Student: The target is a DUF2188 domain-containing protein from a Candidatus Competibacteraceae bacterium.

Target sequence: MKTFEQQYPNLTAWIRMYDGWIAIGRDEMSHSLVRVLSPGGLVWESRKTYKSIDDALADADRAVAAEVATY

Starting nanobody: QVQLVESGGGLVQAGGSLRLSCAASGFTSRIHVMAWYRQAPGKEREWVAAIRTRDGETKYADSVKGRFTISRDNAKNTVYLQMNSLKPEDTAVYYCYVLAGRSYWGQGTQVTVSA

Computed backbone of the complex, before any changes:
Amino acid sequence: MKTFEQQYPNLTAWIRMYDGWIAIGRDEMSHSLVRVLSPGGLVWESRKTYKSIDDALADADRAVAAEVATY
Amino acid sequence: QVQLVESGGGLVQAGGSLRLSCAASGFTSRIHVMAWYRQAPGKEREWVAAIRTRDGETKYADSVKGRFTISRDNAKNTVYLQMNSLKPEDTAVYYCYVLAGRSYWGQGTQVTVSA
């Protein structure tokens, strides 16, 4: 069984090093499956239909790497 | 071309110390995070420690807090892991991880802690 940290190292860096978090699932305010957040607000949200939650998290992992590159 | 080269692994008795190094070269994007992961035989790779380059902030897995110290050479893209009070359960291949536009992994260095 893979750990979250092994599978999503960029999301791990986001959570541990940038005070970030991830929301999974839709709510009244959002229709996206996965959102990447910071204390300053939303930095990315999923825009595709995914066949698995793992695929959505892999997309978020890549998105975090791109976001941090702007810093 | 990007290279991550770990060194400093070896065999040490329980209670001993080792210092790992990871030399990063060939990066054209800014390095934002450097970290250590480890993988023990028959187990999944786990996160150990990380340092954020912009301000030097560090974080540690609970299992290594107080025993391991991650640090970075200010003049180089080299990250270190000082491992003190080593235990047999610290036996693993240690991998360097770098976040710089995307993720990069080193080849790993073996640490073996004998009872």

Tutor: All structures and binding effects here are computational predictions, not experimental measurements.

Student: Numbering sequentially along each chain, what does Y97F/L99F in the binder's CDR3 do?

Tutor: It comes out far behind in the prediction, so the start remains the reference, our best design so far. Binder Y97 rests against target P9 and hydrogen-bonds to its backbone and to N10, while binder L99 lies against target A65 and V68. With both phenylalanines, no reliable binding arrangement emerges, and this round cannot separate their effects.

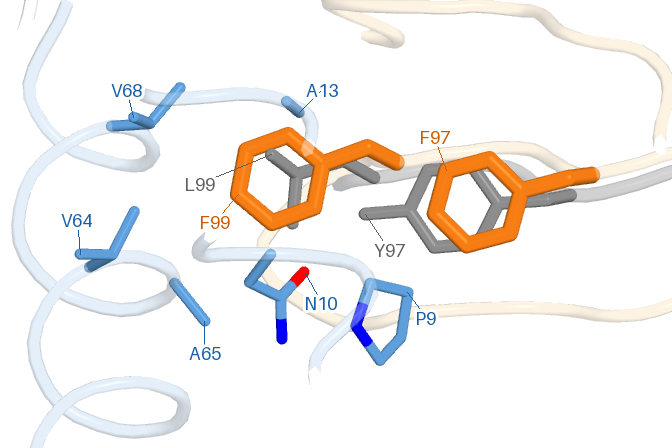
Y97F/L99F near target P9, N10, A65 and V68, with old side chains gray, new ones orange and target residues blue. The close-ups each come from a single predicted structure, whose polar contacts are dashed; some don't hold up in repeat predictions, and the text doesn't count them.

Student: What about R52Y/Y97S, in CDR2 and CDR3?

Tutor: This pair greatly underperforms in silico. In the reference, binder R52 hydrogen-bonds to the backbone of target M17 and leans on Y18. The variant cannot be placed with confidence. Losing arginine's reach or the ring at binder position 97 could each be responsible.

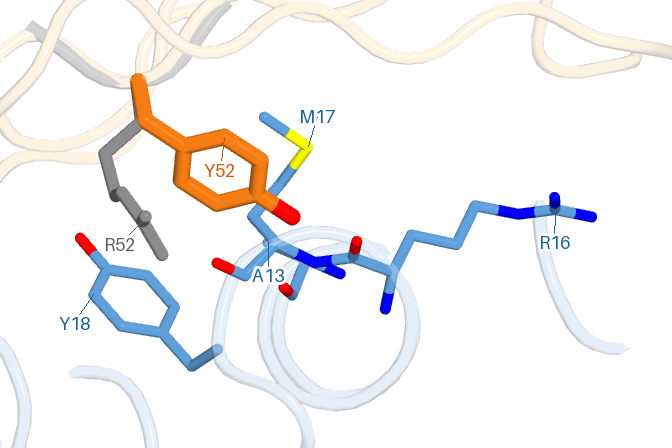
R52Y laid onto the earlier pose, near target R16, M17 and Y18.

Student: How does S29D/K59R, in CDR1 and CDR2, fare?

Tutor: It is predicted to improve binding and becomes the reference. Binder position 29 has no stable target contact before or after. Arginine at 59, like lysine, hydrogen-bonds to the backbone of target R16 and lies against M17, while binder E44 loses contact with target K2. These contacts do not explain the gain, and neither substitution can take sole credit.

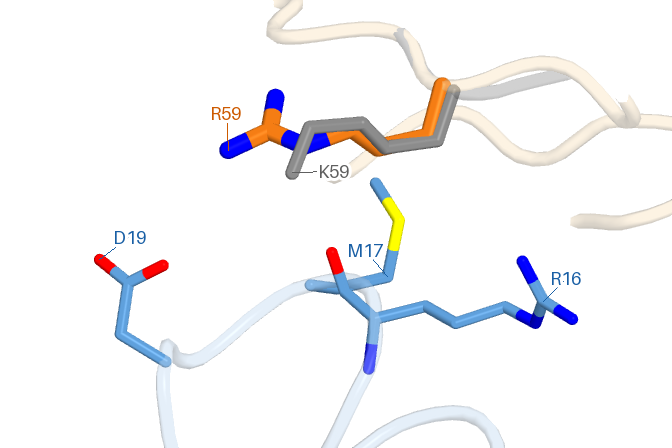
K59R beside target R16, M17 and D19.

Student: And R54S, in CDR2?

Tutor: It outperforms the reference in silico and is carried forward. The arginine only grazes target Y18 and Y71, and serine makes no lasting contact. Removing a long, charged side chain that contributes little may lower the cost of bringing the surfaces together.

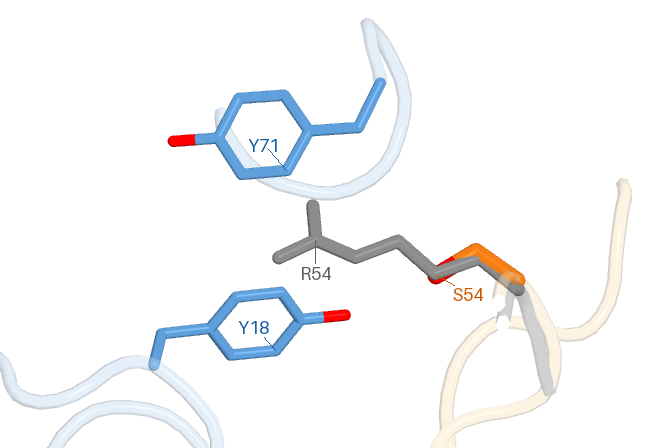
R54S near target Y18 and Y71.

Student: What happens with S103L in CDR3?

Tutor: It comes out behind in the prediction. Serine merely brushes target P9 and N10, whereas leucine settles against P9. Binder L99 also reaches that proline, and binder Y37 gains hydrogen bonds to target E5 and R16. However, binder H32 loses its bond to the target V68 backbone and its contact with Y71, and binder V33 leaves target Y18. The CDR1 losses seem to outweigh the gains.

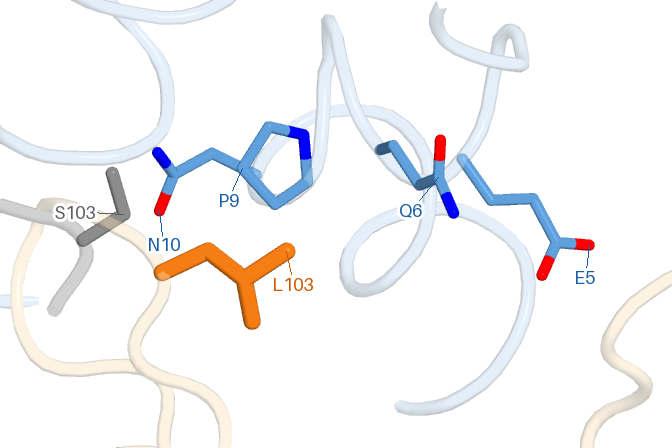
S103L with target E5, Q6, P9 and N10.

Student: What does V33M do in CDR1?

Tutor: It is predicted to impair binding. Valine nestles among target A13, M17 and Y18, but methionine keeps only M17, and the binder shifts. New contacts form elsewhere, yet binder H32 and Y37 lose their hydrogen bonds to the target backbone at V68 and E5. The longer side chain probably fits this hydrophobic patch poorly.

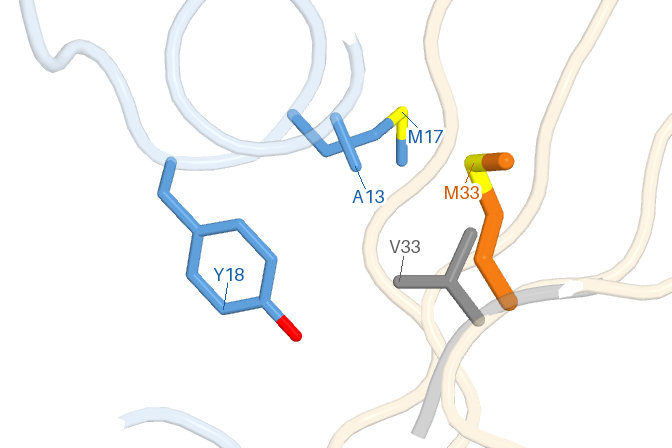
V33M beside target A13, M17 and Y18.

Student: What about L99F alone?

Tutor: It underperforms by a wide margin in silico. The reference's leucine contacts target N10, A65 and V68, whereas the phenylalanine variant has no dependable pose. A rigid ring may be too bulky against these helical residues. This substitution would suffice to account for the first round's result.

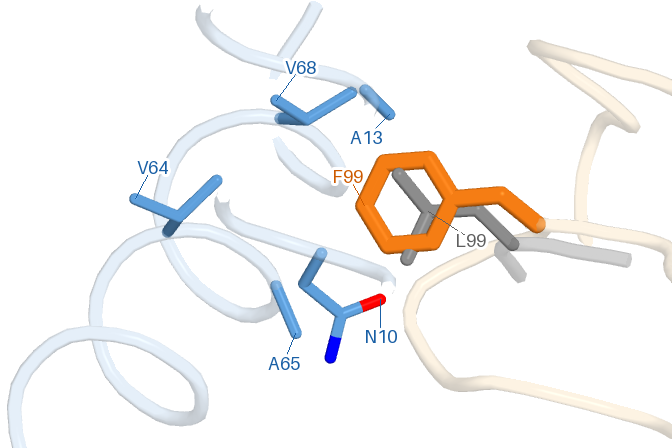
L99F near target N10, A65 and V68.

Student: How does H32Q in CDR1 compare?

Tutor: It comes out about level in the prediction, and the reference keeps histidine. Glutamine preserves both the packing against target V68 and the hydrogen bond to its backbone, giving up only Y71. That suggests the hold on target V68 matters more than the ring.

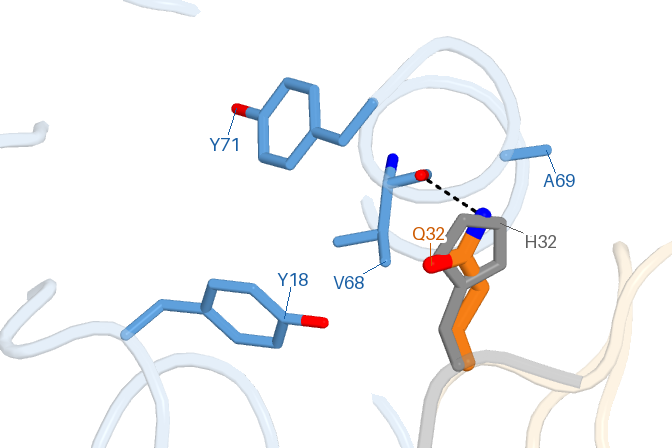
H32Q with target V68, A69 and Y71.

Student: And Y97F by itself?

Tutor: Predicted binding is essentially unchanged, so tyrosine stays. Phenylalanine still rests on target P9 but lacks the hydroxyl that bonds to the P9 backbone and N10. Binder L99 also loses touch with target N10. The aromatic ring appears to provide most of this position's value.

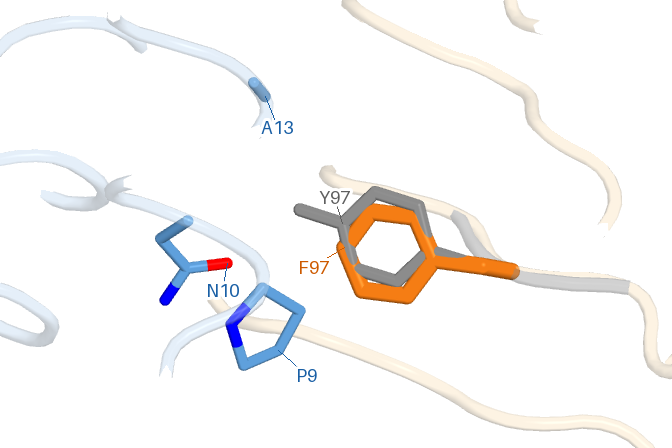
Y97F beside target P9, N10 and A13.

Student: What comes of R102I in CDR3?

Tutor: It is predicted to impair binding severely. Arginine only skims target A65, and isoleucine has no steady partner. The losses lie in the framework: binder Y37 lets go of target E5, and the backbone of binder R45 loses its bond to target T3. A branched, hydrophobic residue might reshape CDR3 and unsettle the docking, but the local contacts do not explain it.

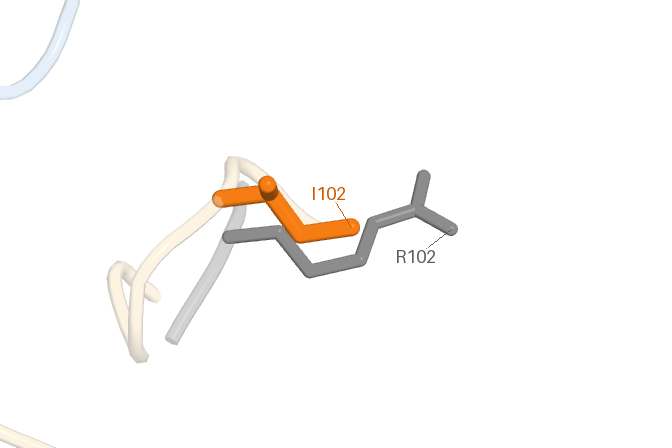
R102I with the old binder laid onto the new pose and no target residue close enough to draw.

Student: How about V33P?

Tutor: That comes out far behind in the prediction. Valine's fit against target A13, M17 and Y18 gives way to a complex too uncertain to interpret. Proline restricts the backbone and lacks an amide hydrogen, so it may distort CDR1.

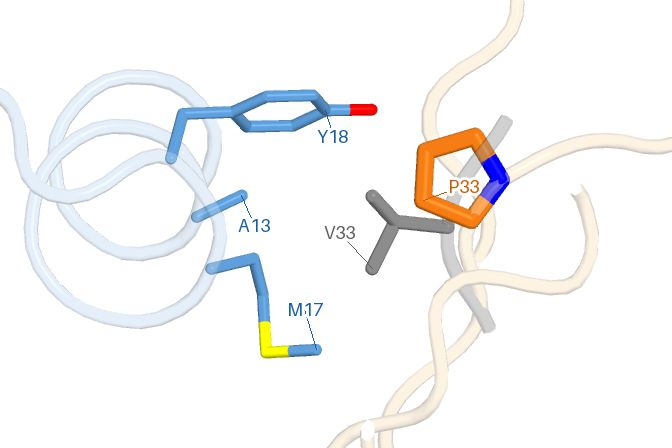
V33P laid onto the earlier pose, near target A13, M17 and Y18.

Student: What is the effect of S103F?

Tutor: It strongly underperforms in silico. Phenylalanine presses against target P9 and N10, which serine hardly reaches, while binder L99 loses target N10. That small exchange does not explain so large a drop, though the leucine result also suggests that hydrophobic bulk is unwelcome here.

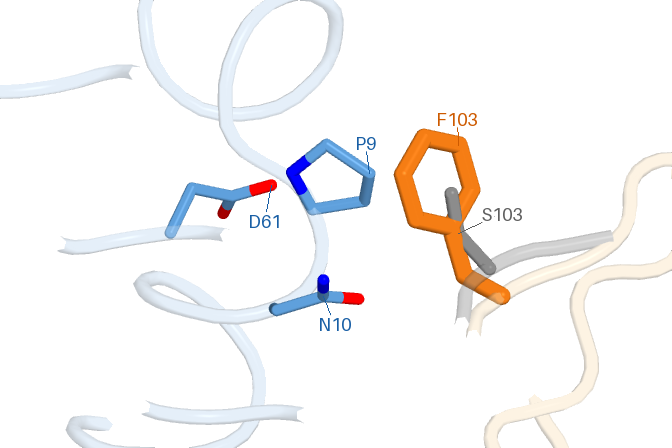
S103F with target P9, N10 and D61.

Student: And Y97K?

Tutor: Lysine is predicted to impair binding greatly, and it leaves no trustworthy pose. It replaces the ring lying on target P9 with a flexible, charged chain. Since phenylalanine is tolerated, the lost flat surface or the added charge is a likelier cause than the lost hydrogen bonds.

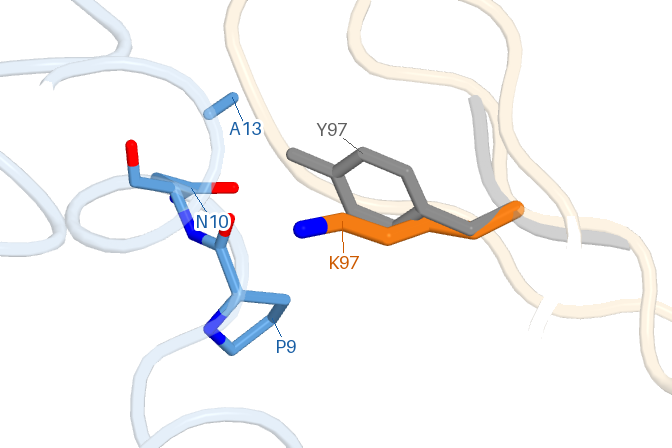
Y97K laid onto the earlier pose, beside target P9, N10 and A13.

Student: Where does L99I land?

Tutor: Far behind the reference in the prediction. Isoleucine touches target P9 instead of N10, A65 and V68. Despite some new contacts elsewhere, binder H32 loses its bond to target V68 and its contact with Y71, and binder V33 loses target Y18. Isoleucine matches leucine in size but branches nearer the backbone, so shape seems to matter.

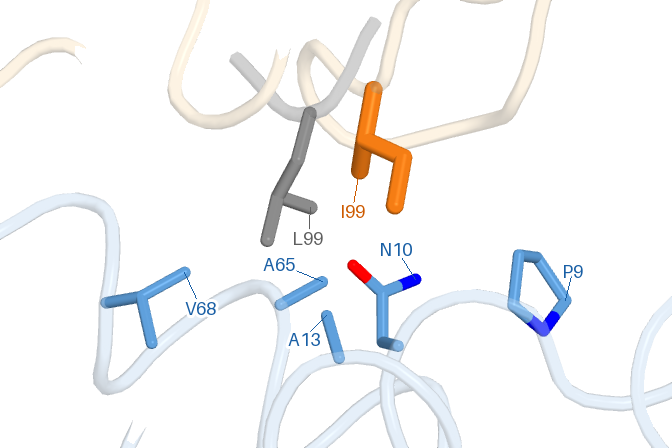
L99I near target P9, N10, A65 and V68.

Student: What does R59M do in CDR2?

Tutor: It underperforms heavily in silico. In the current reference, arginine bonds to the backbone of target R16, lies against M17 and forms a salt bridge with D19. Methionine touches target R16 and M17 but makes neither polar link, and the binder docks differently. Those links may help orient this design.

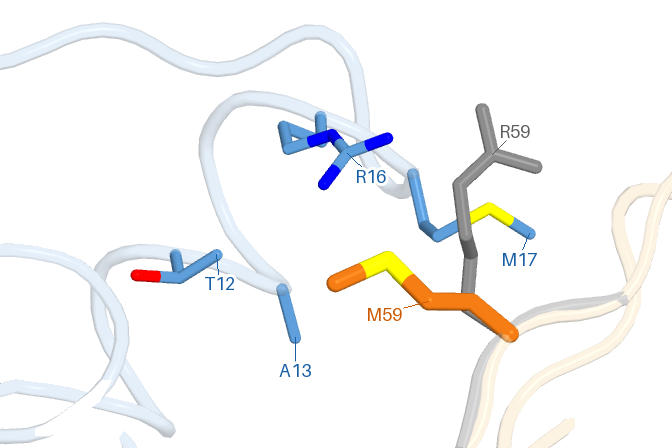
R59M near target R16 and M17, with the old binder laid onto the new pose.

Student: And E57L, in the same loop?

Tutor: It comes out ahead in the prediction and becomes the reference. Both side chains only graze target M17, and binder R59 loses its hydrogen bond to target R16 and its salt bridge with D19, so those links are apparently dispensable here. The contacts do not explain the gain, though removing a negative charge near a hydrophobic patch could help.

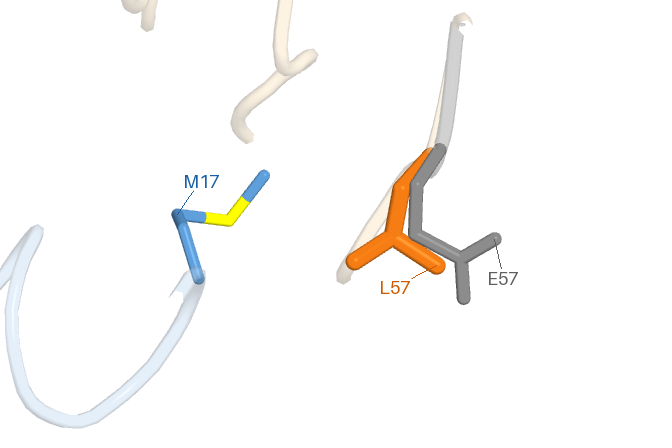
E57L beside target M17.

Student: How does V33L fare?

Tutor: It is predicted to impair binding. Valine in this reference contacts target A13 and Y18, and leucine keeps A13 but trades Y18 for M17. Binder Y97 also loses its bond to the target P9 backbone. As with methionine, extra length seems to disturb the fit.

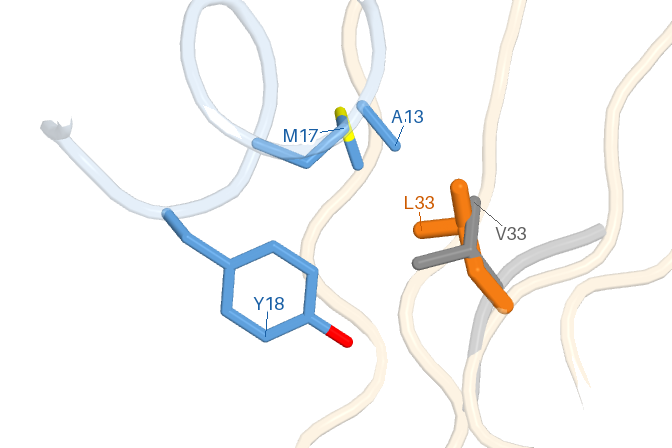
V33L with target A13, M17 and Y18.

Student: What about L99K?

Tutor: It falls far behind in the prediction, with no convincing docking. Leucine's place against target N10, A65 and V68 is largely nonpolar, and burying a charge there is probably costly.

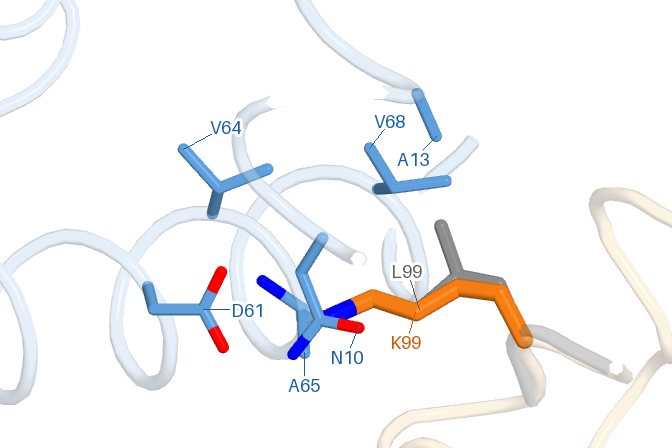
L99K laid onto the earlier pose, near target N10, A65 and V68.

Student: Which design is best overall?

Tutor: The one carrying S29D/R54S/E57L/K59R, which far outperforms the start in silico and has a confidently predicted interface.

Final sequence: QVQLVESGGGLVQAGGSLRLSCAASGFTDRIHVMAWYRQAPGKEREWVAAIRTSDGLTRYADSVKGRFTISRDNAKNTVYLQMNSLKPEDTAVYYCYVLAGRSYWGQGTQVTVSA

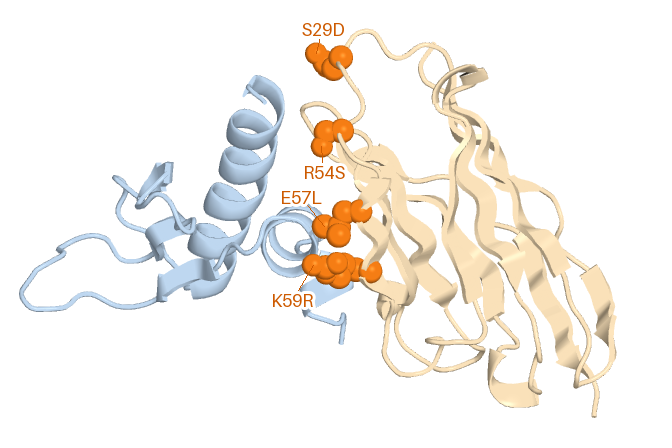
The final complex, with the target pale blue, the binder pale orange and the side chains of S29D/R54S/E57L/K59R as orange spheres.

Student: So what does this target want from a binder?

Tutor: The predictions favor closely fitted hydrophobic side chains: leucine at binder position 99 against target N10, A65 and V68, valine at binder 33 against target A13 and Y18, and an aromatic ring at binder 97 on target P9. Around them, binder R30, H32 and R52 hydrogen-bond to the target backbone at Y71, V68 and M17 respectively, with glutamine also acceptable at 32. At binder 59, beside target M17, a long, positively charged side chain is favored over methionine.

The binder's framework residues Y37, E44, R45, W47 and W105 cover the target's N-terminal region, although no round tests alternatives there. The predicted gains come from rounds that alter the margins of the interface, including serine at binder 54 and leucine at 57.

Within the binder, the predictions argue against longer residues or proline at 33, lysine at 97, and a ring, an earlier branch or a positive charge at 99. They also disfavor isoleucine in place of R102 and hydrophobic bulk at 103, even though the original residues there scarcely reach the target.